Q: The target is a DUF1905 domain-containing protein from a Chloroflexota bacterium.

Target sequence: MTAVSFSTIAQPNPQALLLIEIPERVVLKLEAGKRVPVRVTLNGVKYRSTIAVYGGRYYLPARKEICAAAKLVPGGRARVSLEVDTAPRTVEVPADLATALSAAKLRDGFNAFSFSHQREFIGWVTSAKRAETRAARIPKVVAQVRAKTRAASSR

Starting minibinder: GLEELYRRFMDRFNEIVRKAQETGDYDDAQFELFKLLFDVESAADRTEDPKEKDRLLDLFEFFIAVKREAFAGQ

This is the structural model for those sequences.
Amino acid sequence: MTAVSFSTIAQPNPQALLLIEIPERVVLKLEAGKRVPVRVTLNGVKYRSTIAVYGGRYYLPARKEICAAAKLVPGGRARVSLEVDTAPRTVEVPADLATALSAAKLRDGFNAFSFSHQREFIGWVTSAKRAETRAARIPKVVAQVRAKTRAASSR
Amino acid sequence: GLEELYRRFMDRFNEIVRKAQETGDYDDAQFELFKLLFDVESAADRTEDPKEKDRLLDLFEFFIAVKREAFAGQ
């Protein structure tokens, strides 16, 4: 796996984070398509991200903590190295979420969502730092799956 | 058409992020984001032109990628 490097000027964006534009030639050199999971080194700071596509252009989002560590502000120089992140993209449904979905008879409804959408549900549940937050998020995911399953059936 | 739909999805996304950052209520924002993601996926499913469908899938993944960074640590 080959790292591809580039340098650019960081641009501001309305979400109060930095979007780093990636030249198309760099994306092509990765030989992994366009919505590519990557390991990033930004001004020496390492983090994981996914190449985002908007308006035919390619971007790396970088949150405030990454930008602060990288000493990067809008208008500053970003020195970037990208490597395709080949770590397995399997995201197992956590046991507590799986139990809640099964109890609601919604496991098949959950499985009908795209992989990316399932990963977002799972990631939201597992990112909770406190048990009470996690316990509160699970019913909200179940409600979303129920609503989407009922909408699909009504069609 | 598609350009107007794209703009309306982007406006919804920007408003979700703006309200979350302004109010600190990231759980409500995530719930609204799930609804937006469903609407984008549904629009992509209804779109027959492969190029237009791919642009909607690009937008879907763009929202996920930007949200991950904007909501990090919340």

A: None of these binders has been made or tested, so every structure and binding effect here is a prediction.

Q: With the starting binder as the reference, what does E69P do?

A: Predicted affinity is lower. Binder E69, in helix 3, lies against target P61 and R63, with a salt bridge to R63 and a hydrogen bond to its backbone. Proline touches only target L17. Losing those polar bonds is the likely cost, and proline may also strain the helix.

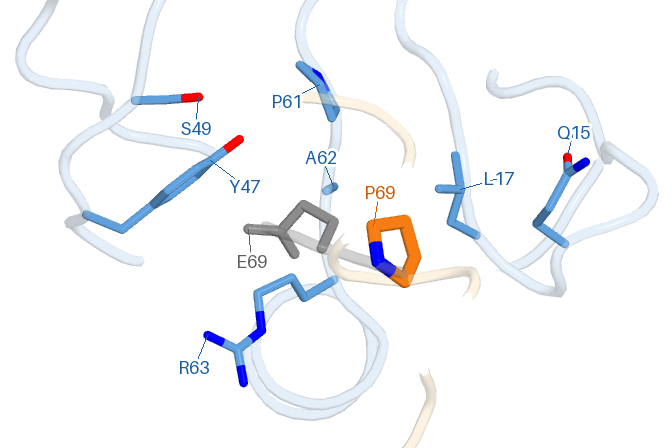
E69P near target P61 and R63, with the old side chain gray, the new one orange and target residues blue. The close-ups each come from a single predicted structure, whose polar contacts are dashed; the text goes by what most predictions agree on, which may be fewer bonds.

Q: What about F62L with R68F?

A: The pair is expected to reduce affinity sharply. In helix 3, leucine keeps the contact with target Y54 but loses A52. F68 rests on target R63, giving up the arginine's salt bridge to target E120, and binder E69 loses its bridge too. Either edit could be responsible.

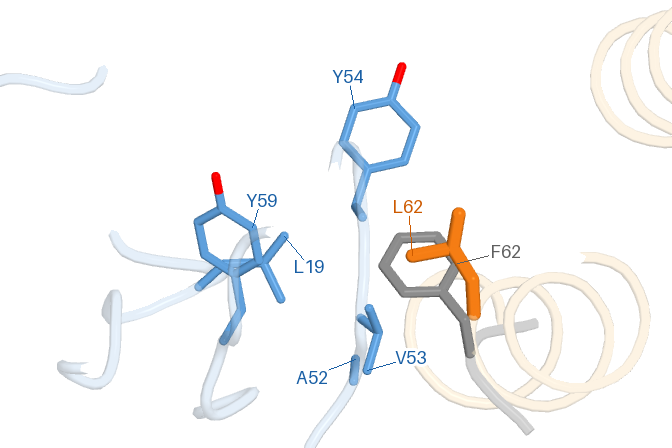
F62L beside target A52 and Y54.

Q: How does a mutant with D27V, D58E, L59I and I64M fare?

A: It is far inferior by the score. In the reference, binder D27 pairs with target R137, D58 pairs with target K34 and R35, and L59 and I64 provide packing. The mutant cannot be placed reliably on the target, so its contacts offer no explanation.

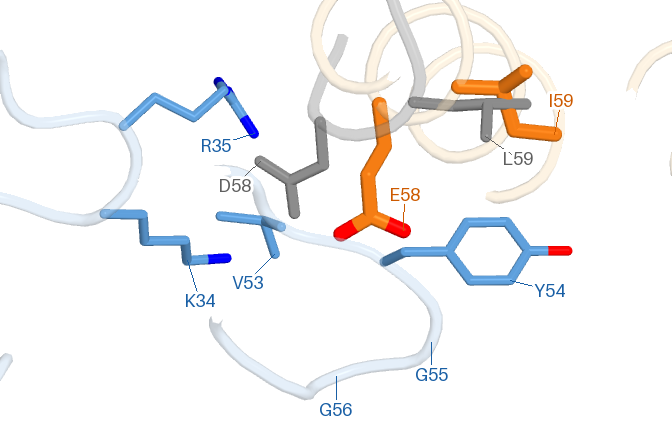
D58E and L59I near target K34, R35 and Y54.

Q: And F34L alone?

A: Predicted affinity is about the same, and the reference stays. Binder F34, in helix 2, sits against target E120, F121, W124 and Q144. Leucine keeps the first three while binder F31 and L37 pick up nearby contacts, suggesting that a ring is not essential here.

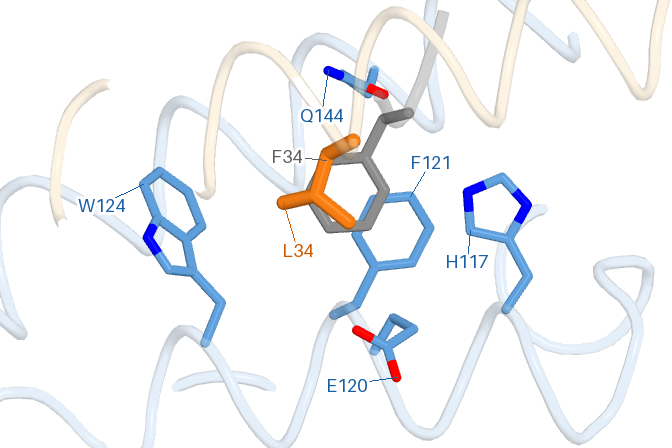
F34L against target E120, F121 and W124.

Q: What happens with N14Q and F34Y?

A: They are predicted to impair binding severely. Binder N14, in helix 1, hydrogen-bonds to target Q15, whereas the longer glutamine finds no stable partner. Y34 gains a bond to the backbone of target E120 but loses Q144. The lost bond or a hydroxyl in a greasy site might be to blame.

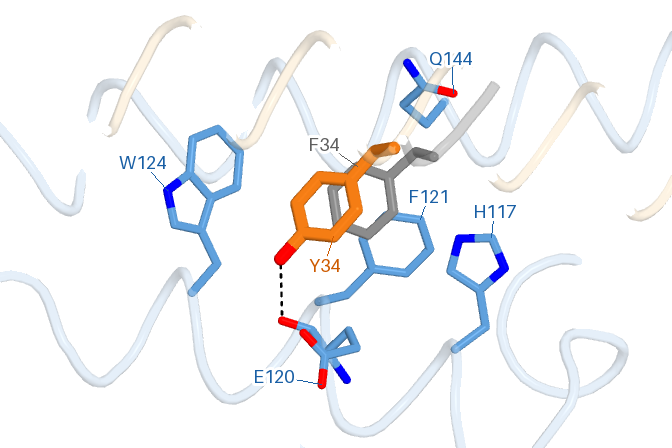
F34Y near target E120, W124 and Q144.

Q: What about M10F, F34W, D58T and L59V?

A: Predicted affinity is much lower. The new aromatics reach the same target residues as before. T58 replaces salt bridges to target K34 and R35 with a hydrogen bond to R35, and the shorter V59 loses target Y54. These helix 3 losses are plausible causes, though neither is isolated.

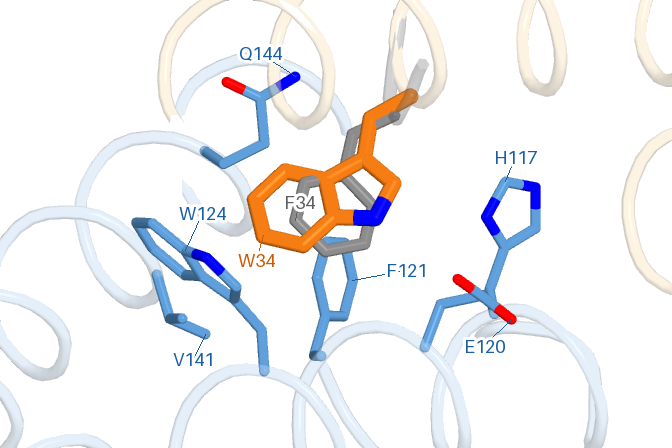
F34W near target F121, W124 and Q144.

Q: How do F38Y and E61Q compare with the reference?

A: This mutant is superior by the score and becomes the reference. In helix 2, Y38 extends the phenylalanine's contact with target K148 to F113 and H117. In helix 3, Q61 stays against target R35 but drops the hydrogen bond to S116. The broader packing may help, but the credit belongs to the pair.

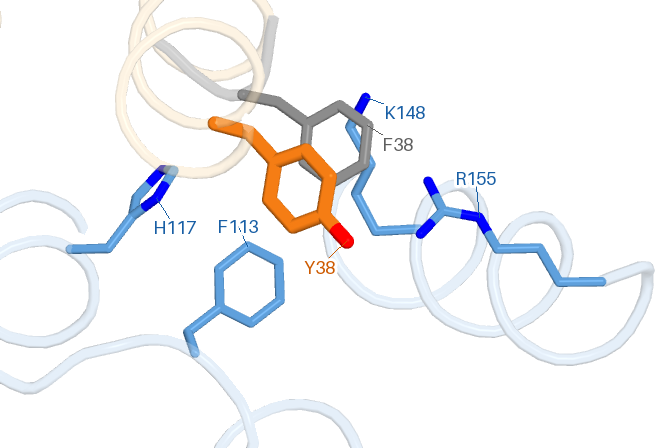
F38Y among target F113, H117 and K148.

Q: What do Q21E and F60L do?

A: They are expected to reduce affinity greatly. Binder Q21 hydrogen-bonds to the backbone of target Q15, which glutamate only grazes, perhaps because it lacks the amide's donor. In helix 3, leucine loses the phenylalanine's contact with target S116.

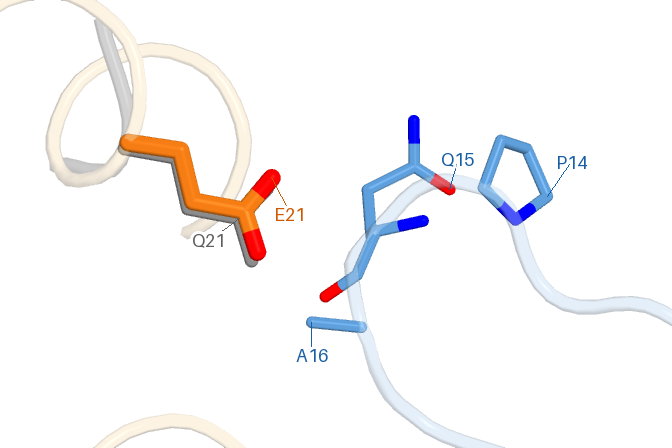
Q21E beside target P14, Q15 and A16.

Q: And K35E?

A: Predicted affinity is higher, so the edit is carried forward. The binder's lysine, in helix 2, hardly reaches target Q144. Glutamate lies against it, hydrogen-bonds to it and forms a salt bridge with target K148. An acid probably suits this positively charged neighborhood better.

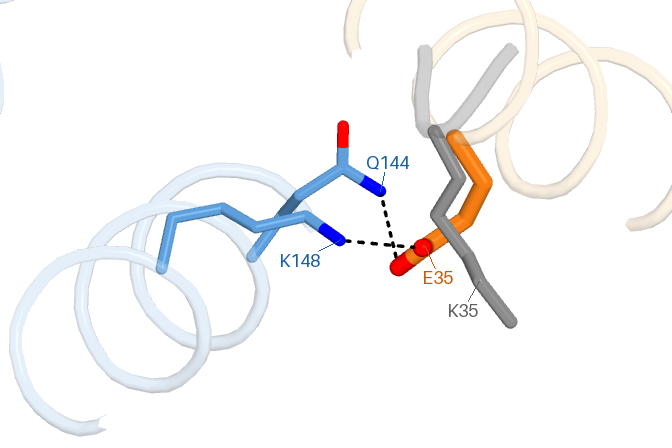
K35E with target Q144 and K148.

Q: What about D27G with Q61N?

A: The mutant is far inferior by the score. Glycine gives up binder D27's packing on target W124 and R137 and its bridge to R137, and may loosen helix 2. N61 keeps target R35 and trades T50 for a bond to the I51 backbone. The missing aspartate seems the likelier cause.

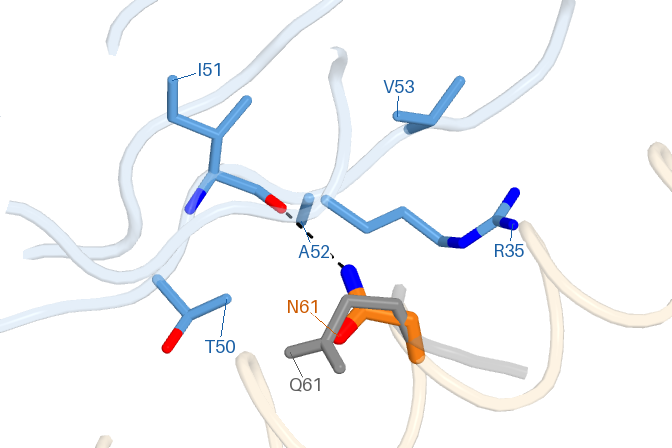
Q61N near target R35, T50 and I51.

Q: What does F34L do on this reference?

A: Again, predicted affinity is essentially unchanged, and F34 stays. Leucine holds target E120, F121 and W124 without Q144. New contacts from binder D27, F31 and L37 may compensate.

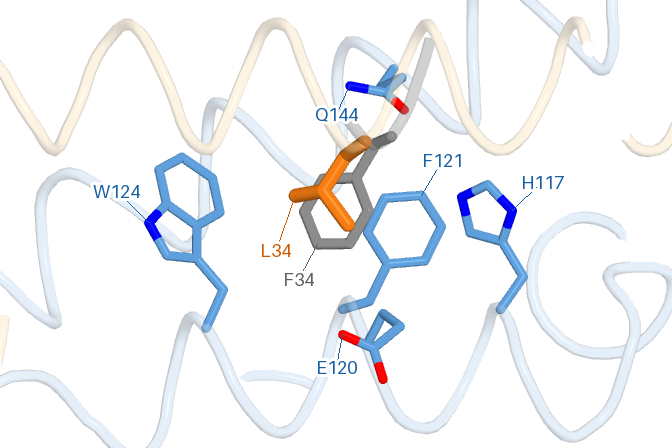
F34L near target F121, W124 and Q144.

Q: And D54E?

A: It is predicted to impair binding. At this helix 3 position, both acids form salt bridges with target K34 and R35, and glutamate adds packing on K34. Smaller shifts elsewhere go both ways, so the contacts do not account for the drop.

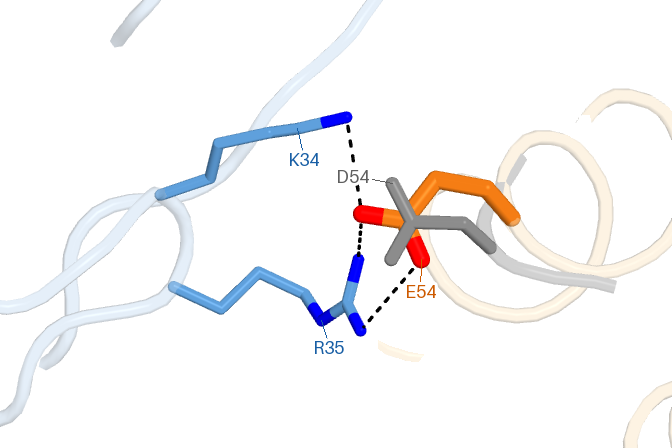
D54E facing target K34 and R35.

Q: How about V17I, L37F, F60L and Q61E?

A: Predicted affinity is far lower. Binder I17 loses the valine's contact with target Q15, and L60 again loses target S116. F37 settles against target H117 and E120, while E61 trades target T50 for a hydrogen bond to S116. Both F60L mutants fare badly, but each carries other edits.

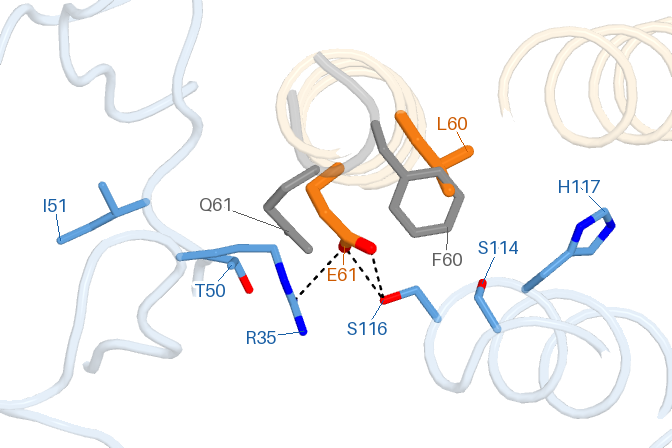
Q61E and F60L near target R35, S114 and S116.

Q: What comes of D58L, Q61D, V66W and K67W?

A: A large reduction in affinity is expected, and the model finds no trustworthy placement. These helix 3 edits remove the charges that pair binder D58 with target K34 and R35, and binder K67 with target E120. Two bulky tryptophans might also crowd the interface.

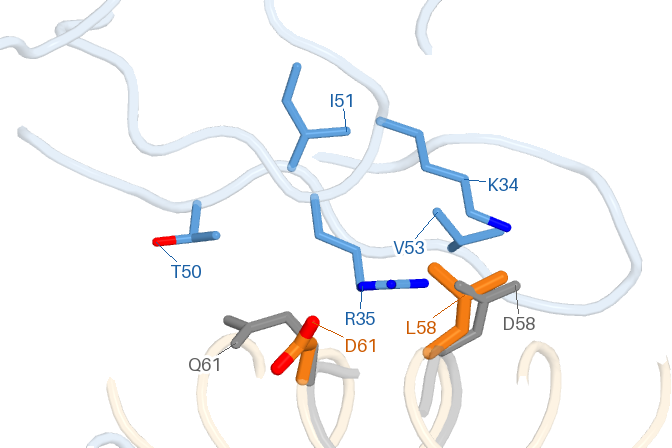
D58L and Q61D near target K34, R35 and T50, with the mutant laid onto the reference's pose.

Q: What about E41H and A65M?

A: The mutant is inferior by the score. In helix 2, histidine touches target S114 without the glutamate's hydrogen bond. In helix 3, methionine reaches only target P61, as alanine does. Binder F13, N14 and V17 all lose target Q15, which may contribute.

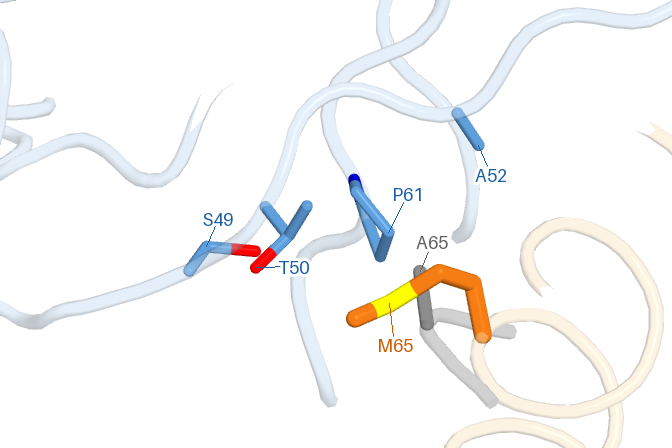
A65M near target T50, A52 and P61.

Q: And F31Y, D54E, A65V and V66M together?

A: They are predicted to improve binding, and this mutant becomes the reference. Binder Y31 keeps target Q144 and adds K140, while E54 keeps both salt bridges. V65 extends from target P61 to T50 and A52, and M66 moves from target Q15 to L19 and P61. Fuller hydrophobic packing on these strands is a plausible reason. D54E scores worse alone, so the gain probably comes from among the other three.

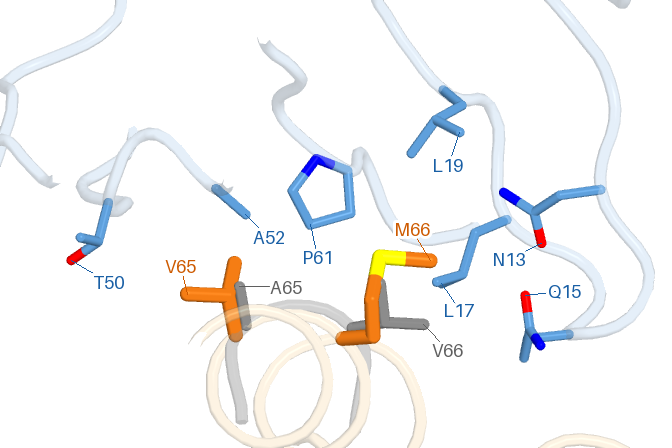
A65V and V66M against target L19, T50, A52 and P61.

Q: What do L57K and F71Y do?

A: Predicted affinity is much lower. Both sit in helix 3, where position 57 only brushes target R35 and position 71 has no lasting target contact, before or after. Direct contacts therefore explain little, though binder D27, D28 and Y31 each lose an interaction. Lysine near target R35 may be repelled, or the binder's own packing may shift.

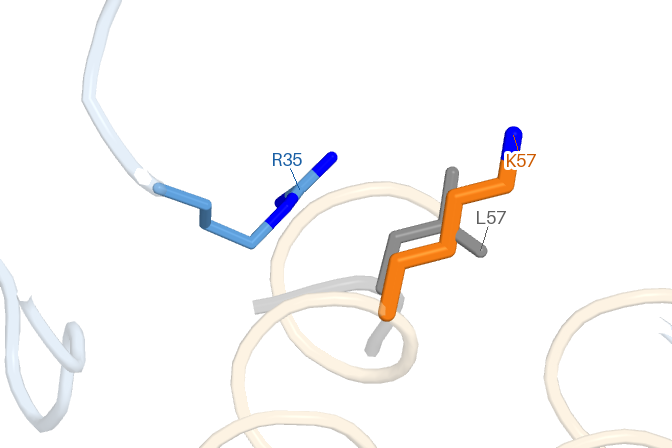
L57K beside target R35.

Q: What about E41Q with E54K?

A: The pair is expected to reduce affinity heavily. Binder Q41 loses the hydrogen bond to target S114. K54 replaces two salt bridges with a positive charge close to target K34, and binder D58 loses its bridge to K34 too. Charge reversal is the likely main cause.

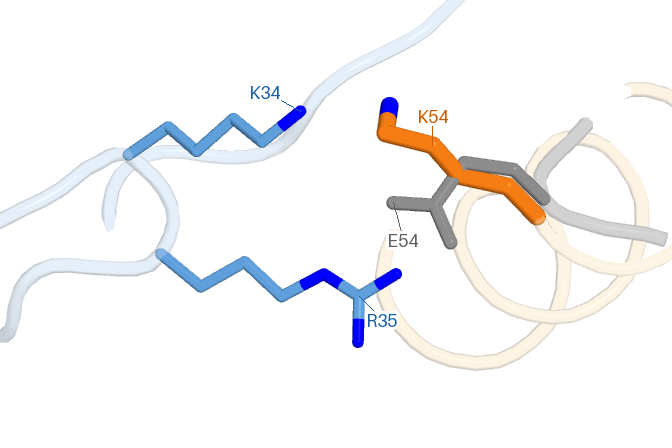
E54K facing target K34 and R35.

Q: And F13T, L57P, M66F and Q74E?

A: The mutant is far inferior by the score. Binder T13 loses target Q15, as do V17 and Q21. F66 keeps target L19 but swaps P61 for Q15 and L17, and E74 trades a backbone hydrogen bond to target R137 for a salt bridge. P57 remains marginal to the interface but may kink helix 3.

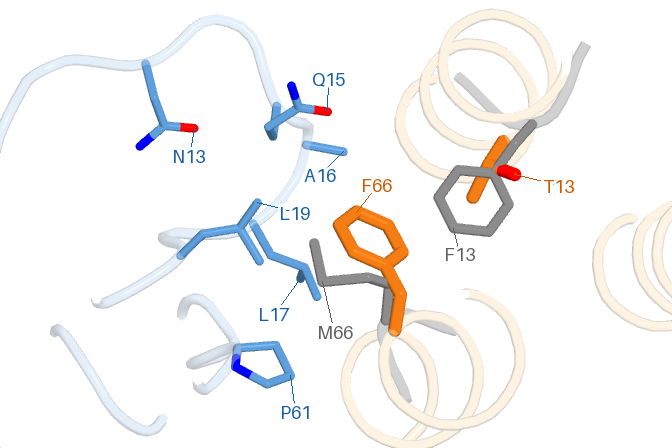
M66F and F13T near target Q15, L17 and L19.

Q: Which design is best overall?

A: The one carrying F31Y, K35E, F38Y, D54E, E61Q, A65V and V66M. Its predicted affinity is much higher than the starting binder's, and its interface is modelled with confidence, although E35's earlier contacts no longer appear.

Final binder: GLEELYRRFMDRFNEIVRKAQETGDYDDAQYELFELLYDVESAADRTEDPKEKERLLDLFQFFIVMKREAFAGQ

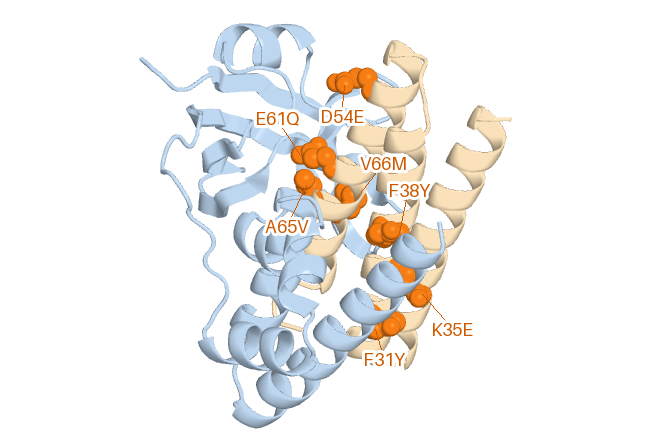
The final complex, with the target pale blue, the binder pale orange and the side chains that differ from the start as orange spheres.

Q: What does this target want from a binder?

A: The predictions favor acids facing its basic residues: binder 54 and 58 at target K34 and R35, D27 at R137, and E69 at R63. Glutamate also beats lysine at binder 35, while binder K67 and R68 answer target E120.

They favor hydrophobic packing in two areas. On the target's helices, binder 34 takes phenylalanine or leucine against F121 and W124, flanked by Y31 and Y38. On its strands, binder F62, V65 and M66 cover Y54, A52, P61 and L19. The best design also keeps binder N14 and Q21 hydrogen-bonded to target Q15, and E41 to target S114.

The predictions argue against proline in helix 3, positive charge near target K34 and R35, removing the paired acids, and shrinking binder F13, L59, F60 or F62. Most of these warnings come from combined edits, so they are less certain for any one position.